Researcher: A tryptophan sits in a loop at this otherwise mostly helical site. What is the target, and what do we start from?

Modeller: It is a WXG100 family type VII secretion target from Erysipelotrichaceae, possibly one domain of it, and the design is a 77-residue, three-helix minibinder. All structures and binding outcomes here are computed, not measured.

Target: MRINVDMNQLIQNASFVQNQAEEYAEVYHRVYQLLQQMEGYWKGKDFLAFSTQLQSFRSDFELMKKILIEYASYLRESAAVYARLQDECAAMAGRLRC

Starting binder: MLKKLKKLIEILEEYEKENPEISPLVEELKDLYKEIEEIKAKIIIELKEMISGGSEKARELVEKFLKKEEKEEEESQ

Predicted structure:
Amino acid sequence: MRINVDMNQLIQNASFVQNQAEEYAEVYHRVYQLLQQMEGYWKGKDFLAFSTQLQSFRSDFELMKKILIEYASYLRESAAVYARLQDECAAMAGRLRC
Amino acid sequence: MLKKLKKLIEILEEYEKENPEISPLVEELKDLYKEIEEIKAKIIIELKEMISGGSEKARELVEKFLKKEEKEEEESQ
């Protein structure tokens, strides 16, 4: 019983995850840019409370981006491992030519 | 994180009703939440596919992400 691994699908999934991580990061960067702009004219206790809550999320958003990028890299590494295993199996079975 | 972020968005939506100047912030936060949900759903699909491939390292990374969200949900209760 042999499980077929689609290495091209792994690479496509890695690219999808990496692209989603980059788009997600663009969104949270815009959130913090918007907060910085609002400091110039939004006054009061309510803005400070909301800004403080959002600042506490920043490290979580950055960590999630890092995890997604590492996952995409792992998917690419997995595809390379399976490609190498495929080549090794072919070499062991290939008595036909070189 | 998703549960805490959702609660913050809900609070800001109520505040927005009387303070429409925060609508750009509310819209960006909703986009952020949607992006995170879509990524999480995709990772779950990937996990199912990779179980048959024995990709334990990727599963560990994804489970760390999911368990962090479960822990935050419990703390919010």
């Amino acid at each position: 019983m042999r499980i077929n691994v689609d290495m091209n699908q792994l690479i496509q999934n890695a690219s999808f995850v990496q692209n989603q991580a980059e788009e997600y990061a663009e969104v949270y960067h815009r959130v913090y840019q918007l907060l910085q702009q609002m400091e110039g004219y939004w006054k009061g206790k309510d803005f400070l409370a909301f800004s403080t809550q959002l600042q506490s999320f920043r490290s979580d958003f950055e960590l999630m981006k890092k995890i997604l990028i590492e996952y995409a890299s792992y998917l690419r590494e997995s595809a390379a491992v399976y490609a190498r295993l495929q080549d090794e199996c072919a070499a062991m079975a290939g008595r036909l030519r070189c | 994180m998703l549960k805490k972020l959702k609660k913050l968005i809900e609070i800001l939506e109520e505040y927005e009703k009387e303070n429409p100047e925060i609508s750009p912030l509310v819209e960006e936060l909703k986009d952020l939440y949607k992006e995170i949900e879509e990524i999480k759903a995709k990772i779950i699909i990937e996990l199912k596919e990779m179980i048959s491939g024995g990709s334990e390292k990727a599963r560990e990374l994804v489970e760390k992400f999911l368990k962090k969200e479960e822990k935050e949900e419990e703390e919010s209760q």

Each trial is compared with the parent, the best design so far. Substitutions are always in the binder, and the residues they touch belong to the target.

Researcher: The first trial is Leu25Phe/Glu46Ile, both in helix 2. Leu25 rests on target Leu34, and Glu46 hydrogen-bonds to Asn13. What happens?

Modeller: The predicted stability of the complex hardly changes. Phe25 adds Met38, while Ile46 trades Asn13 for Phe16. New nonpolar contact may simply offset the lost hydrogen bond.

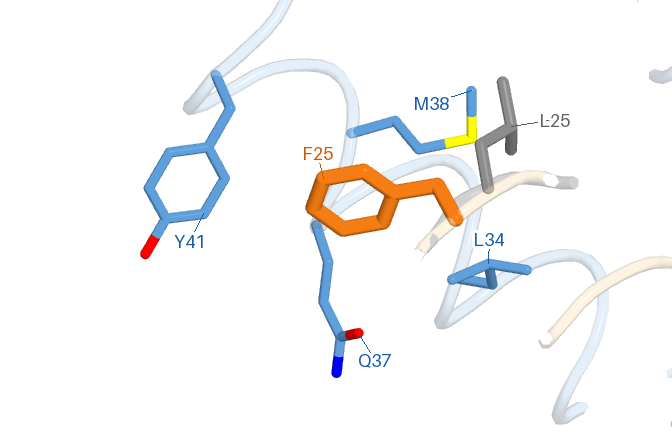
Leu25Phe near target Leu34, Met38 and Tyr41, with the old binder laid onto the new pose (old side chain gray, new orange, target residues blue). Only one of the repeated predictions is pictured each time, with dashes for its possible hydrogen bonds; only those that persist from model to model count as bonds in the text.

Researcher: What about Ile11Lys/Val62Ala? Ile11, in helix 1, grazes target Phe50, and Val62, in helix 3, has no steady partner.

Modeller: The pair is predicted to stabilize the complex and becomes the parent. Lys11 has no lasting contact, but Ala62 settles against Tyr71, and binder Leu61 gains Tyr74. A smaller side chain may let helix 3 sit closer, though neither substitution is tested alone.

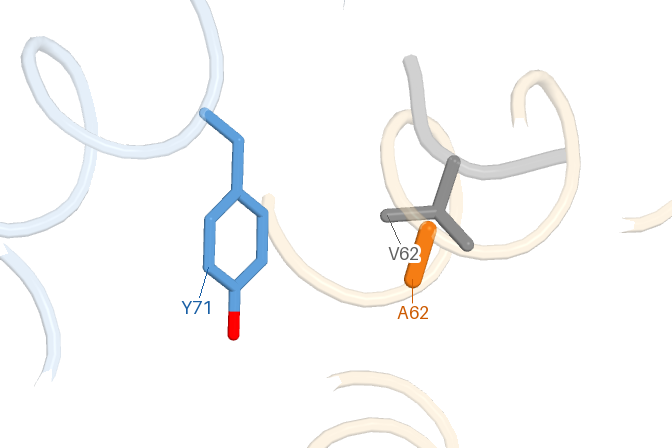
Val62Ala beside target Tyr71.

Researcher: Next is Met1Lys/Leu5Glu/Ala62Ser. Met1 lies against target Phe57, Asp60 and Phe61, Leu5 brushes Leu54, Phe57 and Phe61, and Ala62 meets Tyr71.

Modeller: These are predicted to destabilize the complex. Lys1 keeps only Asp60, Glu5 touches Phe57 and hydrogen-bonds to Tyr28, and Ser62 nearly loses Tyr71. Polar groups probably cover these aromatic surfaces poorly.

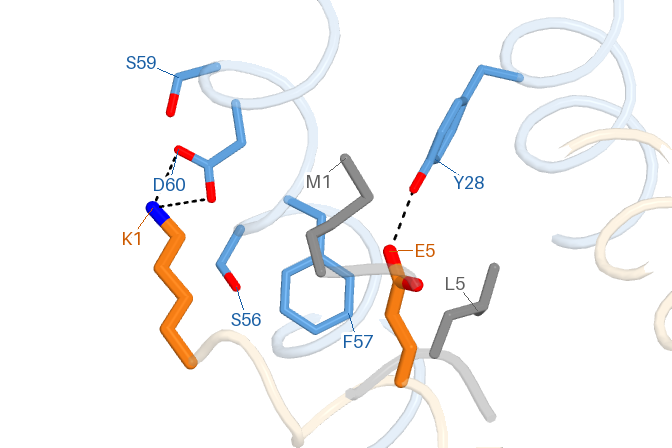
Met1Lys and Leu5Glu near target Tyr28, Phe57 and Asp60, with the old binder laid onto the new pose.

Researcher: And Leu32Phe/Glu46Lys/Lys68Glu? Leu32 covers target Val27, Arg30 and Val31, Glu46 meets Asn13 and Phe16, and Lys68 forms a salt bridge with Asp60.

Modeller: A large destabilization is predicted. No reliable pose emerges, so there are no new contacts to read. Glu68 would put a negative charge by Asp60, already close to binder Glu72, but that explanation is only an inference.

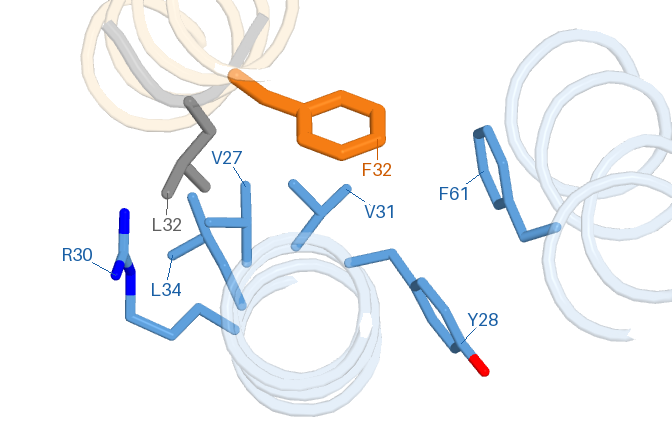
Leu32Phe with target Val27, Arg30 and Val31.

Researcher: How does Met1Leu/Glu35Leu/Ser55Phe fare? Met1 has its patch around target Phe57, Glu35 touches Val27 and pairs with Arg30, and Ser55, in a loop, skims Tyr74.

Modeller: The complex is predicted to be less stable. Leu1 keeps the same partners, Leu35 meets Glu23 and Val27, and Phe55 reaches Val5, Ser78 and Tyr82. Position 35 loses its salt bridge and binder Met50 leaves Tyr71, but binder Glu28 picks up Arg30, so the contacts give no clear cause.

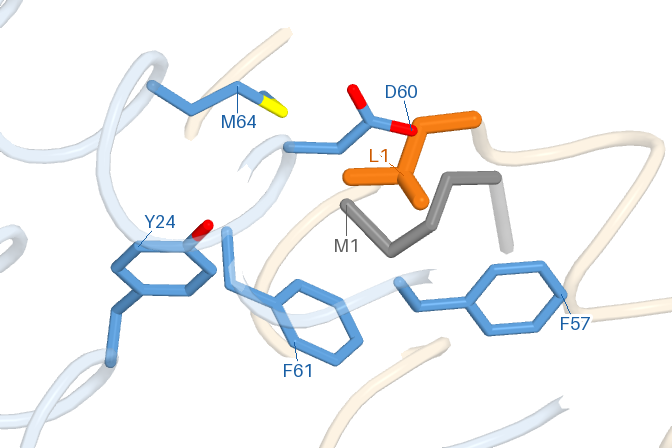
Met1Leu among target Phe57, Asp60 and Phe61.

Researcher: Consider Glu28Arg/Glu35Asp/Ala62Ser. Glu28 leans on target Leu34, Glu35 pairs with Arg30, and Ala62 contacts Tyr71.

Modeller: Together they are predicted to destabilize the complex greatly. Arg28 only grazes Leu34 and Gln37, the shorter Asp35 keeps Val27 but misses Arg30, and Ser62 loosens from Tyr71. Target Arg30 is left without an acidic partner and with a positive neighbour, which plausibly contributes.

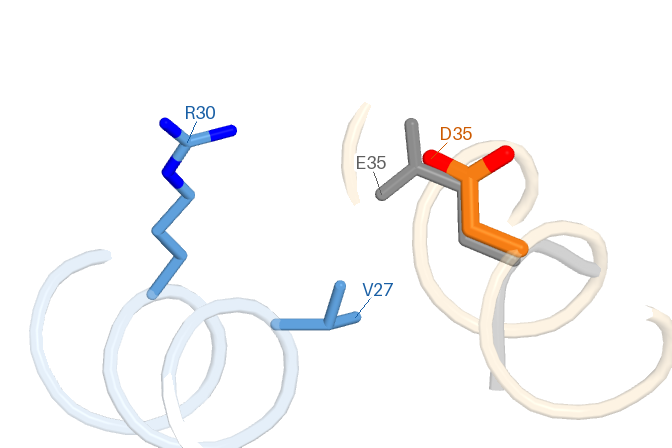
Glu35Asp beside target Val27 and Arg30.

Researcher: What of Lys40Arg/Glu46Val? Lys40 has no regular partner, while Glu46 hydrogen-bonds to target Asn13 and touches Phe16.

Modeller: Predicted stability stays level. Arg40 finds no partner either, and Val46 touches both Asn13 and Phe16 without the hydrogen bond, which therefore looks dispensable here.

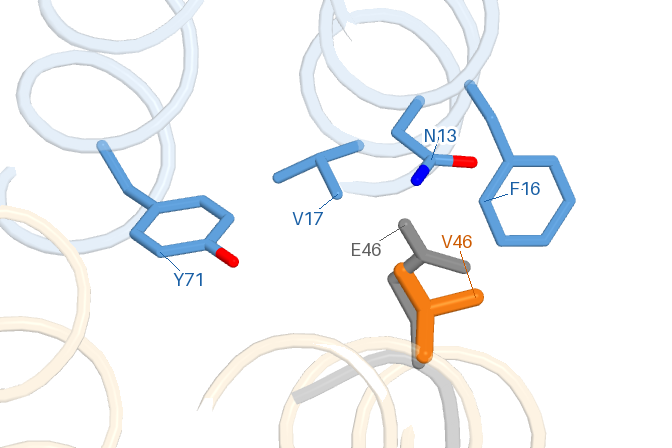
Glu46Val near target Asn13, Phe16 and Val17.

Researcher: Now Met1Phe/Tyr15Ser/Ala58Leu. Met1 covers target Phe57, Asp60 and Phe61, Tyr15 lies against Trp42 and hydrogen-bonds to it, and Ala58 touches Tyr71.

Modeller: They are predicted to leave the complex about as stable as before. Phe1 spreads over Tyr32, Leu54, Phe57 and Phe61, and Leu58 adds Tyr74 and Leu75, but Ser15 lets go of the target. Gains and losses may cancel.

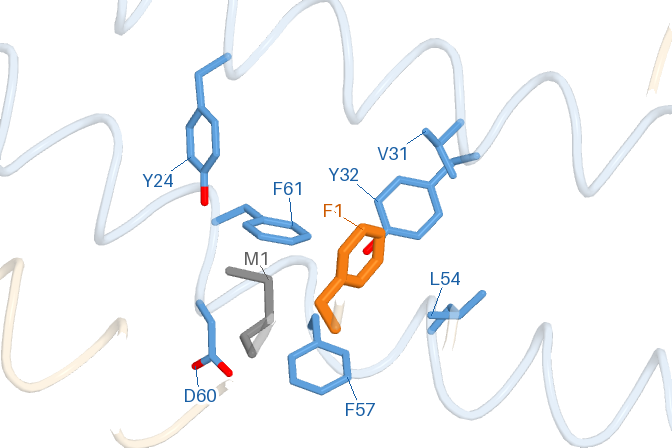
Met1Phe among target Tyr32, Leu54, Phe57 and Phe61.

Researcher: And Leu29Ala/Glu69Asp? Leu29 sits against target Val31, Leu34 and Phe50, and Glu69 against Met64.

Modeller: No real change is predicted. Asp69 keeps Met64, while Ala29 retains only a faint touch on Leu34. The contacts do not explain why losing that packing costs so little.

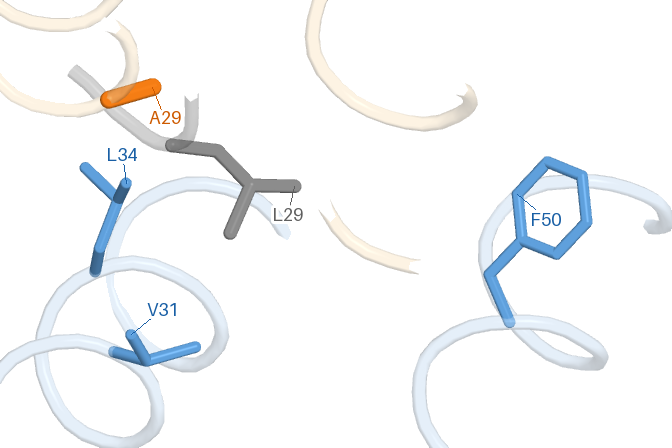
Leu29Ala facing target Val31, Leu34 and Phe50.

Researcher: What does Tyr15Leu/Glu72Thr do? Tyr15 is hydrogen-bonded to target Trp42, and Glu72 lies near the like-charged Asp60.

Modeller: The prediction is essentially a tie with the parent. Leu15 contacts Trp42 and Asp46, and Thr72 has no steady partner. Removing the repulsion brings no net gain, perhaps because it is weak, or because the hydrogen bond goes too.

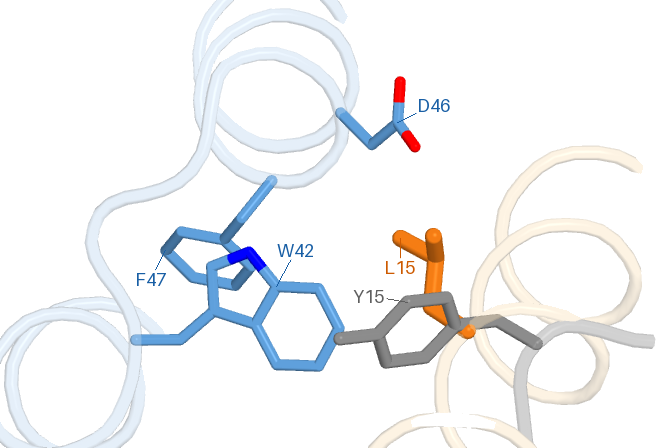
Tyr15Leu beside target Trp42 and Asp46.

Researcher: Then Ser55Thr/Glu72Asp, with Ser55 skimming target Tyr74 and Glu72 near Asp60?

Modeller: These are predicted neither to stabilize nor to destabilize the complex. Thr55 just brushes Tyr74 and Tyr82, and Asp72 keeps the negative charge near Asp60, so the chemistry is much the same.

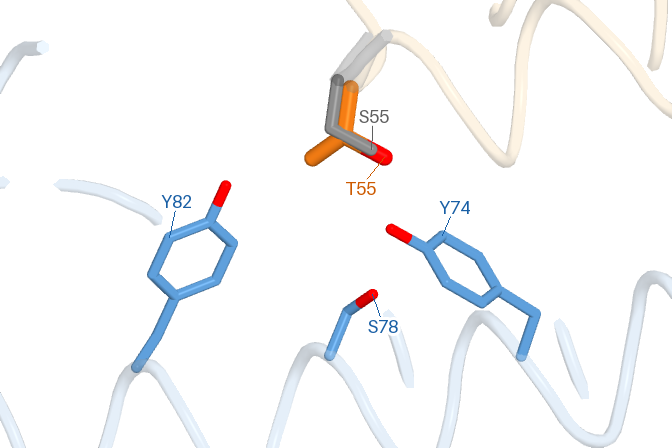
Ser55Thr near target Tyr74, Ser78 and Tyr82.

Researcher: Take Leu8Asp/Leu29Trp/Ala62Ser. Leu8 nestles among target Phe50, Gln53, Leu54 and Phe57, Leu29 meets Val31, Leu34 and Phe50, and Ala62 meets Tyr71.

Modeller: This trial is predicted to destabilize the complex. Trp29 adds Leu35, Met38 and Leu54, but Asp8 keeps only Phe50 and a hydrogen bond to Gln53, and Ser62 loses Tyr71. Charge in a greasy patch is probably costly. Ser62 has also accompanied a setback each time, though never alone.

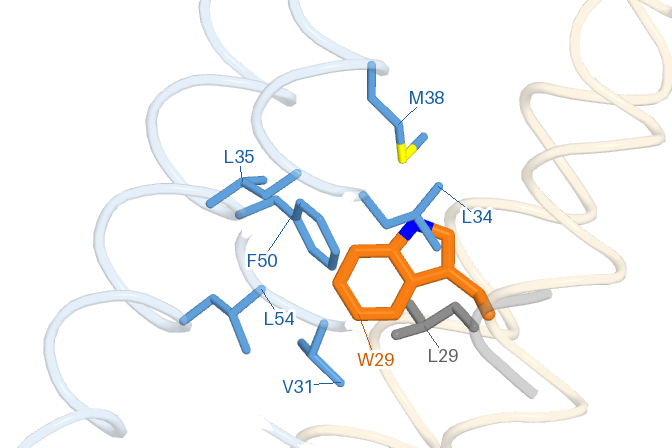
Leu29Trp among target Val31, Leu34, Met38 and Phe50.

Researcher: How about Leu8Ile/Leu25Lys/Ile36Met? Leu8 has that patch around target Phe50, Leu25 touches Leu34, Met38 and Tyr41, and Ile36 touches Tyr24, Val27 and Phe61.

Modeller: The set is predicted to stabilize the complex and is carried forward. Ile8 shifts to Trp42 and Gln53, Lys25 lies along Leu34, Gln37 and Met38, and Met36 fits against Tyr24, Val27 and Tyr28. Binder Lys4 also gains a hydrogen bond to Ser56. Flexible methionine may suit the aromatic surface, and lysine can pack with its stem while its charge stays wet, but the credit cannot be divided.

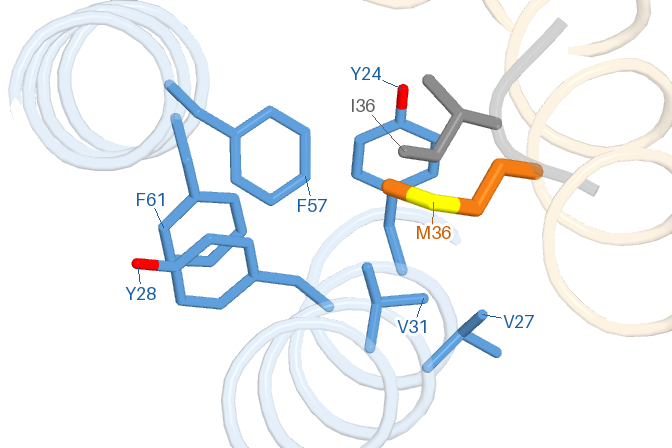
Ile36Met among target Tyr24, Val27 and Tyr28.

Researcher: Next comes Asn19Asp/Lys25Leu/Ile39Asn. Asn19, in a loop, touches target Tyr41, Lys25 spans Leu34, Gln37 and Met38, and Ile39 meets Gln20, Glu23 and Tyr24.

Modeller: Predicted stability falls sharply. Asp19 leaves Tyr41, Leu25 keeps only Met38, and Asn39 hydrogen-bonds to Glu23 and keeps Tyr24 but drops Gln20. Binder Glu21 and Tyr15 lose hydrogen bonds to Tyr41 and the Lys43 backbone, respectively. Earlier parents carry Leu25, so I suspect the other two substitutions more.

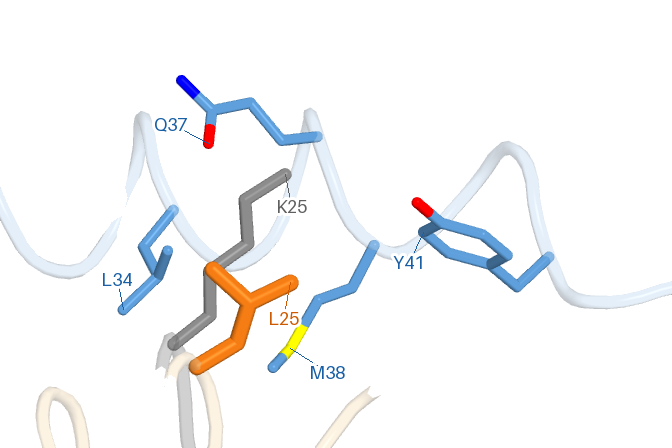
Lys25Leu near target Leu34, Gln37 and Met38.

Researcher: And Tyr15Phe/Glu28Val? Tyr15 now lies on target Trp42 and hydrogen-bonds to Asp46 and the Lys43 backbone. Glu28 pairs with Arg30 and touches Leu34.

Modeller: The complex is predicted to be about equally stable. Phe15 rests on Tyr41 and Trp42, and Val28 keeps Leu34. The lost polar links may be worth little because water competes for them.

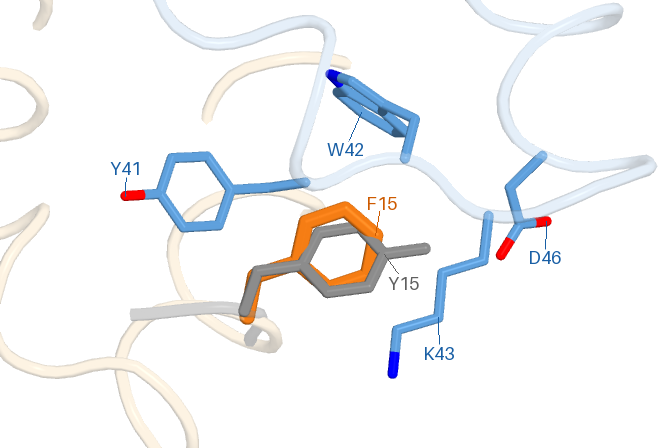
Tyr15Phe beside target Tyr41, Trp42 and Asp46.

Researcher: What follows from Lys25Arg/Ala62Phe? Lys25 runs along target Leu34, Gln37 and Met38, and Ala62 sits against Tyr71.

Modeller: They are predicted to destabilize the complex severely. Arg25 gains hydrogen bonds to Gln37 and Tyr41, yet Phe62 has no steady contact, and binder Lys4 loses its links to Ser56 and Asp60. A ring may not fit where alanine does, shifting the binder, though arginine cannot be cleared.

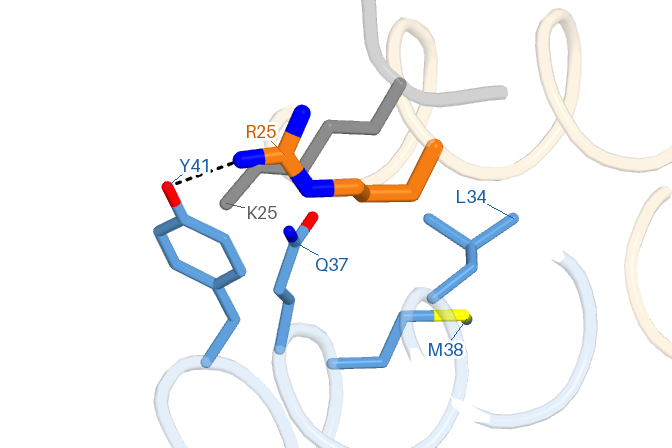
Lys25Arg with target Leu34, Gln37, Met38 and Tyr41.

Researcher: Now Glu28Ser/Leu32Phe. Glu28 contacts target Arg30 and Leu34, and Leu32 covers Val27, Arg30 and Val31.

Modeller: Little difference in stability is predicted. Ser28 gives up the salt bridge and hardly reaches Leu34, while Phe32 keeps the leucine's partners. Its tolerance here suggests that the earlier collapse owes more to Glu46Lys or Lys68Glu, although the parent differs.

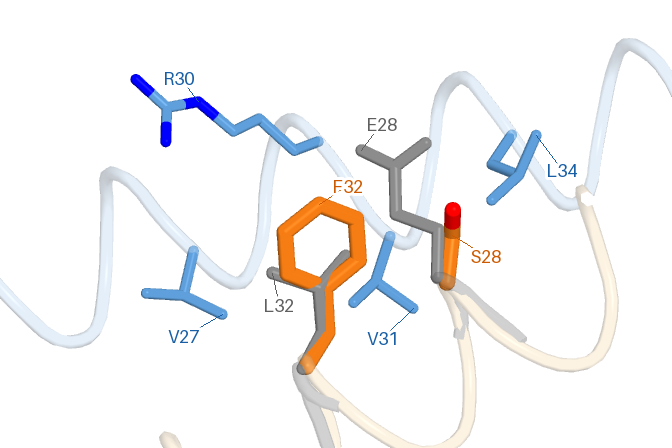
Leu32Phe and Glu28Ser near target Val27, Arg30, Val31 and Leu34.

Researcher: What about Tyr15Ile/Met50Tyr/Lys64Glu? Tyr15 touches target Trp42 and hydrogen-bonds to Lys43 and Asp46. Met50, in a loop, meets Tyr71 and Leu75, and Lys64 meets Ile67.

Modeller: This combination is predicted to stabilize the complex, making it the parent. Ile15 lies against Tyr41 and Trp42, while Tyr50 and Glu64 keep their predecessors' partners. A ring may cover Tyr71 and Leu75 better, but the contacts do not single out a cause.

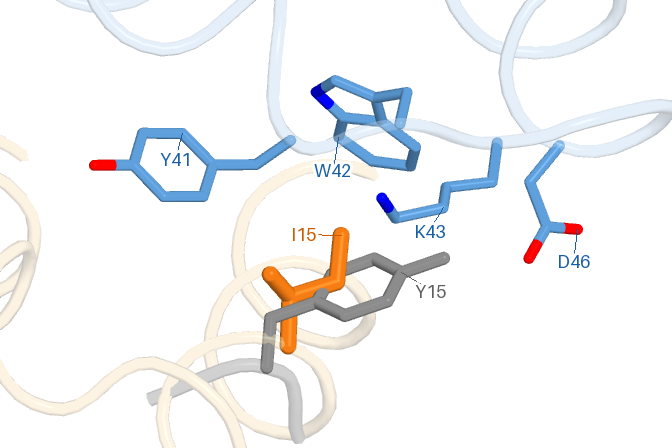
Tyr15Ile beside target Tyr41 and Trp42.

Researcher: And Glu46Val/Tyr50Leu? Glu46 touches target Asn13, Phe16 and Val17, and Tyr50 covers Tyr71 and Leu75.

Modeller: Here the substitutions are predicted to destabilize the complex. Val46 loses Val17, and Leu50 keeps Tyr71 but trades Leu75 for Asn13. Since Val46 is tolerated in an earlier parent, losing the tyrosine is the likelier cause.

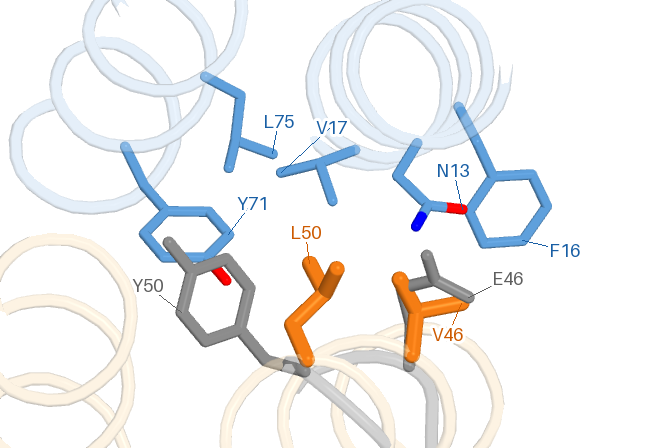
Glu46Val and Tyr50Leu near target Asn13, Phe16, Val17, Tyr71 and Leu75.

Researcher: Which design comes out best overall?

Modeller: The one carrying Leu8Ile/Ile11Lys/Tyr15Ile/Leu25Lys/Ile36Met/Met50Tyr/Val62Ala/Lys64Glu. It is predicted to form a far more stable complex than the start, with a confidently modelled interface.

Final binder: MLKKLKKIIEKLEEIEKENPEISPKVEELKDLYKEMEEIKAKIIIELKEYISGGSEKARELAEEFLKKEEKEEEESQ

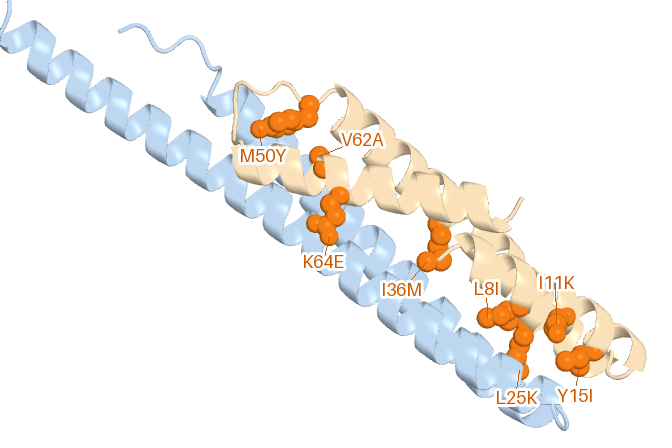
The whole final complex, with the target pale blue, the binder pale orange and side chains that differ from the start as orange spheres.

Researcher: So what does this target want from a binder?

Modeller: The predictions favor broad nonpolar cover of its aromatic residues, though grouped substitutions make each preference an inference. Binder positions 1, 5, 8 and 15 suit hydrophobic side chains, covering target Phe57, Phe61, Phe50 and Trp42. Along helix 2, Lys25 lies across Leu34 and Met38, leucine or phenylalanine at 32 covers Val27 and Val31, and Met36 and Ile39 meet Tyr24. Around target Tyr71, the favored arrangement is tyrosine at binder position 50, leucine at 61 and a small alanine at 62.

The predictions disfavor charges at binder positions 1, 5 and 8, serine or phenylalanine at 62, and probably Asp19 or Asn39. They also argue against a positive charge facing target Arg30 or an added negative one facing Asp60. Hydrogen bonds from binder positions 15 and 46 appear optional, and extra contacts alone do not ensure a more stable predicted complex.